# Editing a minibinder against a bacterial synthase, variant by variant

A loop tryptophan, with its broad two-ring side chain, was the most distinctive residue of the site studied here. It lay among aromatic, polar and charged residues on the target, a putative bacterial 1-deoxy-D-xylulose-5-phosphate synthase.

Target sequence: MVLTKIQKRLRRMIIENSFRSNACHIGSALSAIEIIVEIFSKMGKNDLFVFSKASGVAALYVILAEKGYFPKDKVAYYLKKYPLASKEVPGVLHSVGSLGHGLPVATGLALADRKRDIYVLMSDGELQCGTTWECLLFIKQHKIKNLKIYCDWNRLQACGKIKDILDLPYDFLRKRGIKMIKTIKGKGVNFMENRYEWHYWNLSEFQFKQAMKELD

Starting minibinder sequence: MSEAIRRGIARVAAKVDETGNVQSSEVKEAYEEAFAVIVASPSKADRKQGIQQASAVVHEGFLRQ

The predicted pose of the binder on its target:
Amino acid sequence: MVLTKIQKRLRRMIIENSFRSNACHIGSALSAIEIIVEIFSKMGKNDLFVFSKASGVAALYVILAEKGYFPKDKVAYYLKKYPLASKEVPGVLHSVGSLGHGLPVATGLALADRKRDIYVLMSDGELQCGTTWECLLFIKQHKIKNLKIYCDWNRLQACGKIKDILDLPYDFLRKRGIKMIKTIKGKGVNFMENRYEWHYWNLSEFQFKQAMKELD
Amino acid sequence: MSEAIRRGIARVAAKVDETGNVQSSEVKEAYEEAFAVIVASPSKADRKQGIQQASAVVHEGFLRQ
């Protein structure tokens, strides 16, 4: 798939700031960037966004800087200092701690003011947290309709190559209001696409230059 | 796939086995050496296959560790 000029520019920002801050989870940031762009494009003035993912925060910080919450030259600083989303970063609503906590926070915000939309982006790993399922039951019980749940779904695609039949409750999740977005970990940088190490590894200078060359 | 690429991938596998730690500097250095040989290849197919195989060696090591 050919990336647009804007998609390449955003990916160059992720790569550059991740290199400057010696950040990991680059593959997750590359998979999430379009989801974050879509969420911000749909948000109204009074709407709120909760970033619940424990990985890929570089994509969030890049978009916040792009939207003017702080100067673009501060992205690497914030990424170094706050490698998990933190309220100390201008524009971040929720400080990420334990896995699975962002959805409960978003659920509470949605219940507290049903006239605004609350957007939340969660990881597919959070589907393994009991709190996720408790929230889905709570949302149905209280008829919460102003919560827009996005799930970055890249690990389940990799699991689809496992011999055993994976019993995924995909239709159940969609019917409960989770927008499952199929993504490619590392999308846009060929040596990172669907490569496991780029969840964990940081960039060397040589790898940085190669990634920037691909995105030129 | 070229012999240089195969030797590079074999060195990554050797370092994974020797260290027992795919996050070690030794594994990352071996991977970078293989990566340099792979991306310098004039064959698009060899570049794709080489990256895939080098990644697979690291991934297998990660699962065992």

Every structure and outcome below was computed, and none was measured in a lab. Each variant was made from the best design so far, called the template, and compared with it. All edits were to the 65-residue binder, and any residue numbered above 65 belonged to the target.

## Variant 1: S55N

S55N, in helix 3, was examined first, and predicted binding was diminished. Asparagine is polar like serine but takes more room. Neither the starting design nor this variant could be placed reliably on the target, so no contact explained the loss. The start remained the template.

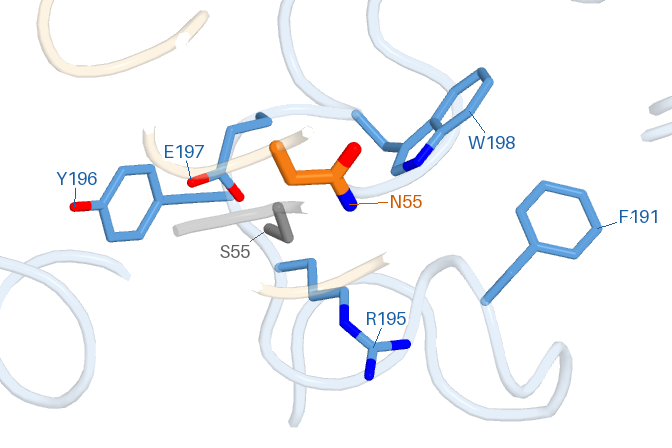
S55N, with the old side chain in gray, the new one in orange, and target residues F191, R195, Y196, E197 and W198 in blue. The close-ups each come from a single predicted structure, whose polar contacts are dashed; the text counts only contacts that most of the models share.

## Variant 2: Y31T

The computed reading of Y31T, in helix 2, was a probable loss in affinity. A large aromatic side chain gave way to a small, branched one less suited to helices. Either change might have mattered, but the binding mode was uncertain before and after. Y31 stayed.

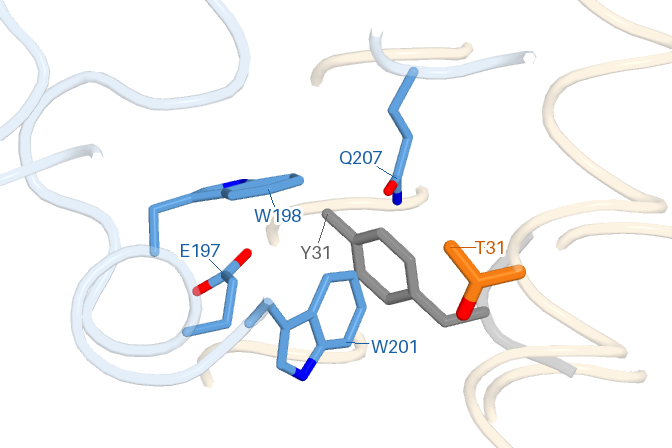
Y31T with target residues E197, W198, W201 and Q207.

## Variant 3: F35K

For F35K, in helix 2, modelled binding deteriorated relative to the template. The edit exchanged a hydrophobic ring for a flexible, positively charged chain. Losing nonpolar surface was a plausible cost, though neither design gave dependable contacts to check. F35 was retained.

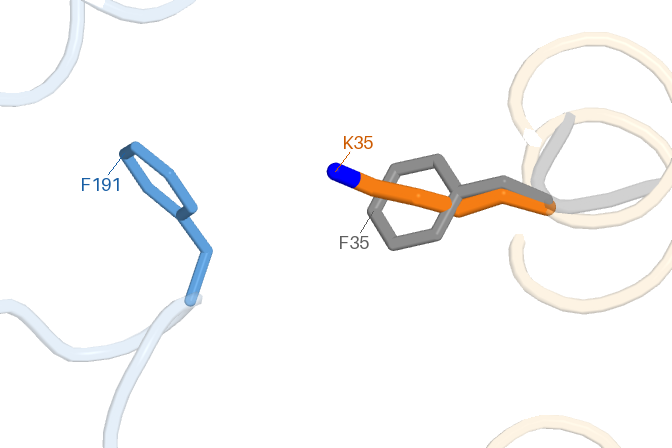
F35K near target F191, with the old binder laid onto the new pose.

## Variant 4: A36L

Weaker binding was computed for A36L, in helix 2. Leucine added branched hydrophobic bulk where there had been only a methyl group. With the binder's placement still unresolved, the cause was unclear, and the edit was dropped.

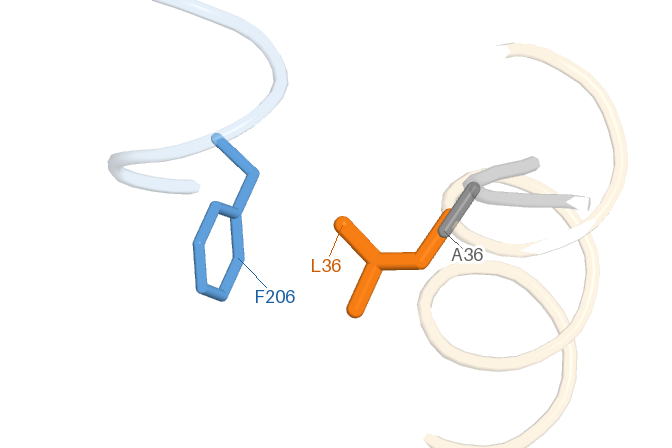
A36L with target F206.

## Variant 5: V39A

With V39A, in helix 2, the binder was expected to bind less avidly. Alanine suits a helix but offers less nonpolar surface than valine, which suggested that size mattered here. No trustworthy arrangement of the complex supported that inference, and the template was unchanged.

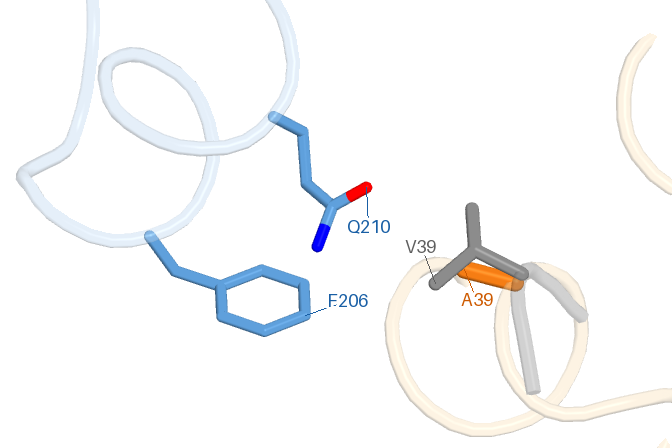
V39A with target residues F206 and Q210.

## Variant 6: V39Y and I51L

Two edits were made together, V39Y in helix 2 and I51L in helix 3, and the predicted outcome was an improvement in binding. The binder now took up a well-defined position. Its Y39 rested against target F206 and Q210, and its L51 against target F191.

Tyrosine reaches farther than valine and can lie against another ring, while leucine offers a differently shaped hydrophobic surface from isoleucine. Either could have helped on this aromatic patch, and neither was tested alone. Both entered the template.

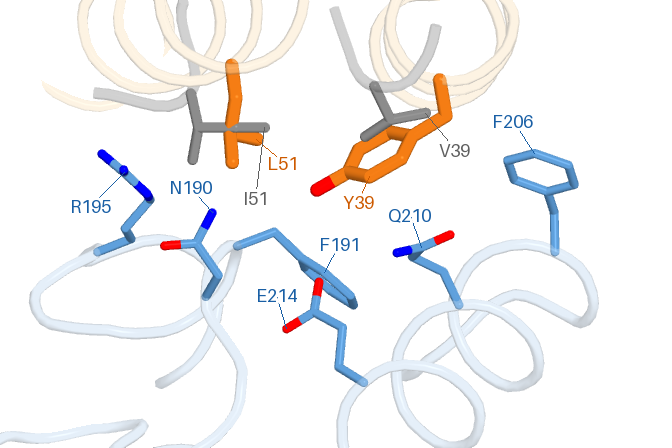
V39Y and I51L with target residues N190, F191, R195, F206, Q210 and E214.

## Variant 7: L51M

When L51M was examined in helix 3, predicted binding was essentially unaffected. Leucine had sat against target F191, whereas methionine only grazed F191 and R195. The position appeared to tolerate another hydrophobic side chain of similar size, even with lighter contact. The template kept L51.

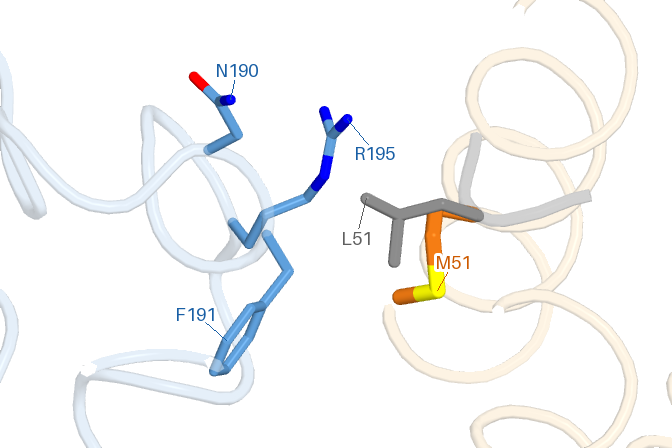
L51M with target residues N190, F191 and R195.

## Variant 8: E32R

The reading of E32R, in helix 2, was a large predicted loss in affinity. Glutamate had leaned on target S204 and formed a hydrogen bond with it. With arginine, the binder no longer had a reliable placement. The edit reversed the charge, lengthened the side chain and replaced a hydrogen-bond acceptor with a donor, any of which might have been a poor match here. E32 stayed.

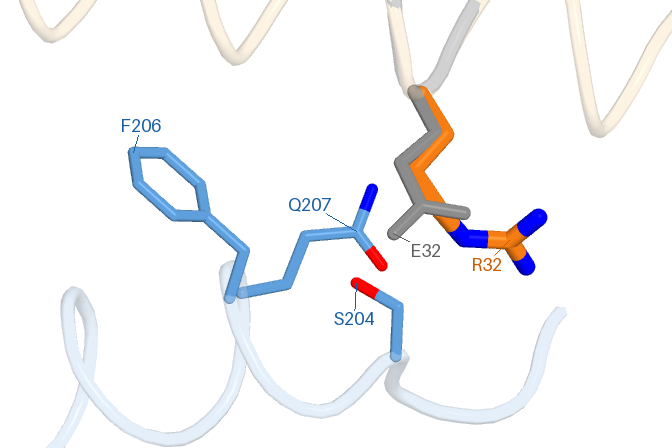
E32R laid onto the earlier design's pose, with target residues S204, F206 and Q207.

## Variant 9: Q52D

For Q52D, in helix 3, modelled binding improved greatly relative to the template. Glutamine had only brushed target R195, but aspartate formed a salt bridge with it. Elsewhere, binder E32 lost its packing against target S204, and binder Y39 lost its packing against target F206.

Pairing a negative carboxylate with the positive arginine apparently outweighed those losses, even though the new side chain was shorter. D52 joined Y39 and L51 in the template.

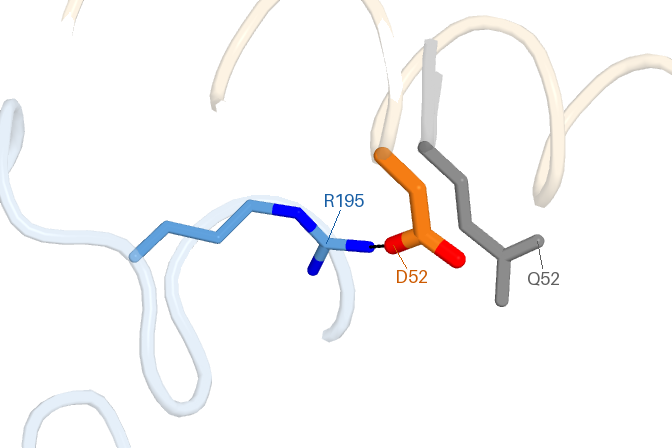
Q52D with target R195.

## Variant 10: Y31T

Far weaker binding was computed for Y31T on this template. From helix 2, the tyrosine had hydrogen-bonded to target E197 and lain against W201, the target's loop tryptophan. With threonine, the complex became ill-defined.

Threonine also carries a hydroxyl, but probably lacked the reach and flat surface to do both jobs. That would also fit the loss in variant 2. Y31 was kept again.

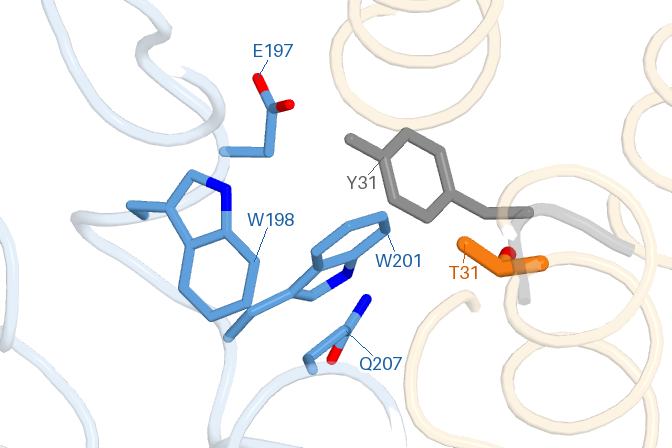
Y31T beside target residues E197, W198, W201 and Q207.

## Variant 11: H59N and F62K

With H59N and F62K, both in helix 3, the binder was expected to bind much as before. H59 had rested on target Y196, while N59 hydrogen-bonded to target E197 and Y200. K62 lay against target Y200, as F62 had.

Elsewhere, binder Q23 lost its hydrogen bond to target W201, binder V27 stopped packing on that tryptophan, and binder Y31 lost its hydrogen bond to target E197. Gains and losses may have cancelled, although the separate effect of each edit was unknown. Neither was carried forward.

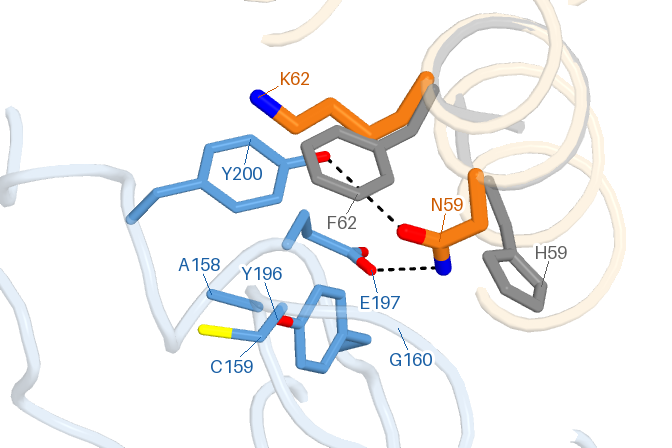
H59N and F62K with target residues including C159, Y196, E197 and Y200.

## Variant 12: A36K

The edit A36K was made in helix 2, and the predicted outcome was an improvement in binding. Alanine had scarcely reached target F206, whereas lysine packed against it.

Lysine's hydrocarbon stem can lie along a ring while its charged tip stays in water. Leucine had fared worse here in variant 4, so a slender, flexible chain may have suited the spot better than branched bulk, though that comparison involved a different template. K36 was carried forward.

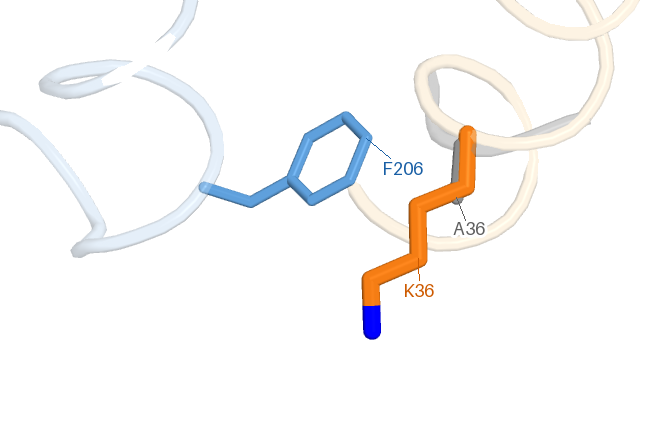
A36K with target F206.

## Variant 13: Y31V and E32N

Y31V and E32N were examined together in helix 2, and predicted binding was sharply diminished. V31 still touched target W201 but lacked tyrosine's hydrogen bond to target E197. N32 preserved the hydrogen bond to target S204.

The backbone of binder V22 also lost its hydrogen bond to target W201, binder F35 lost contact with target Q210, and binder Y39 traded target F191 for F206. The Y31T results made removal of the tyrosine a likely contributor, but losing the charge of E32 could also have mattered. Both edits were discarded.

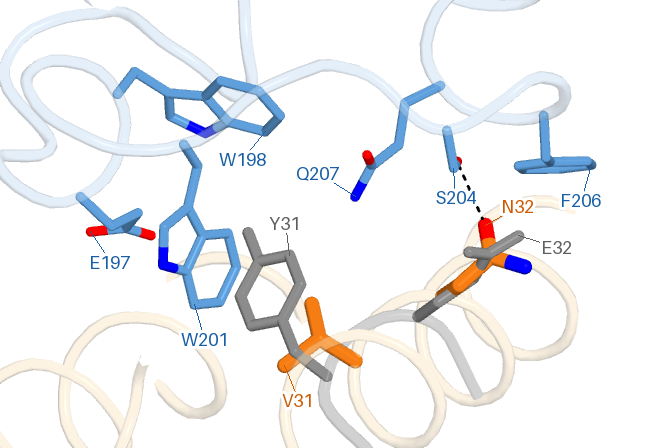
Y31V and E32N with target residues E197, W198, W201, S204, F206 and Q207.

## Variant 14: F35L

The computed reading of F35L, in helix 2, was a probable loss in affinity. Phenylalanine had spanned target F191, F206, Q207 and Q210, and leucine kept only the aromatic partners. Binder L51 gained contact with target N190, while binder F62 lost contact with target E197. Hydrophobicity alone seemed insufficient, since the smaller side chain no longer reached the glutamines. F35 stayed.

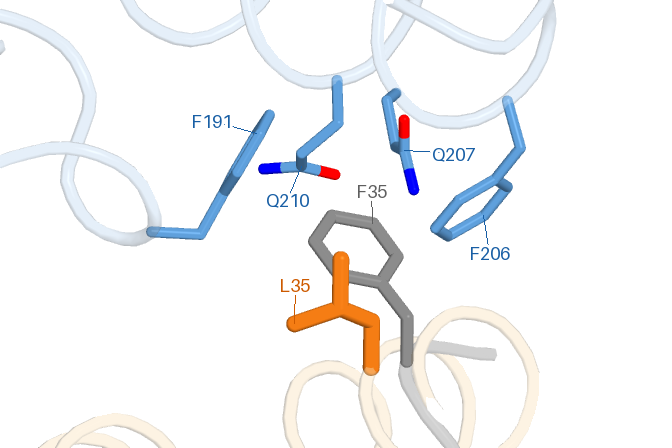
F35L with target residues F191, F206, Q207 and Q210.

## Variant 15: H59I

For H59I, in helix 3, modelled binding deteriorated severely relative to the template. Isoleucine rested on target Y196 just as histidine had, so the local contact did not explain the result. However, the backbone hydrogen bond from binder V22 to target W201 disappeared.

A branched, nonpolar residue may have shifted how the binder sat, whereas polar asparagine had been tolerated here alongside F62K. H59 was retained.

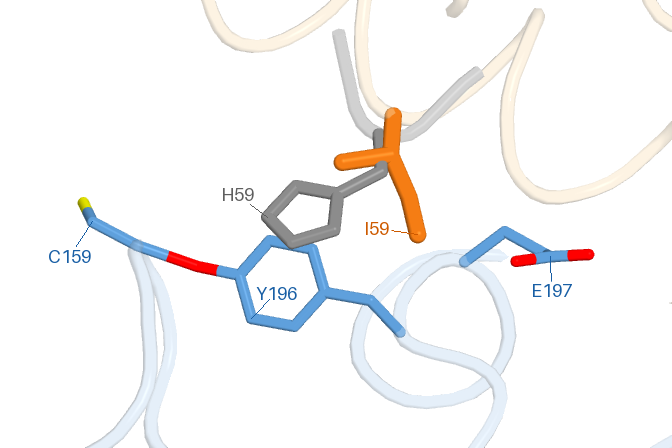
H59I with target residues C159, Y196 and E197.

## The best design and what the target favored

The best design was variant 12, carrying A36K, V39Y, I51L and Q52D. Its predicted binding was far better than that of the start, and its interface was modelled with confidence.

Final sequence: MSEAIRRGIARVAAKVDETGNVQSSEVKEAYEEAFKVIYASPSKADRKQGLDQASAVVHEGFLRQ

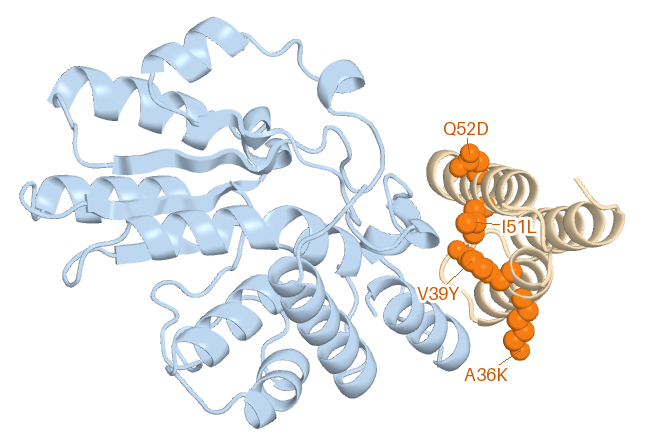
The whole final complex, with the target in pale blue, the binder in pale orange and the side chains that differ from the start as orange spheres.

Around target W201, the predictions favored a tyrosine at binder position 31, able to pack against the tryptophan while hydrogen-bonding to target E197. Binder V27, K28 and V58 also lay against W201, and the backbone of V22, in a loop, hydrogen-bonded to it.

On target F191 and F206, they favored broad nonpolar contact: a phenylalanine ring at binder position 35, a long lysine at 36, and tyrosine at 39 together with leucine or methionine at 51. In the final model, Y39 also hydrogen-bonded to target E214. Among the polar positions, they favored aspartate at 52 opposite target R195, glutamate at 32 beside target S204, and histidine at 59 against target Y196. A small serine at 55 packed on target R195 and hydrogen-bonded to E197.

The predictions argued against shrinking the binder's rings at 31 and 35, and against arginine at 32 or isoleucine at 59. On the less certain evidence of the starting design, they also disfavored leucine at 36, alanine at 39 and asparagine at 55.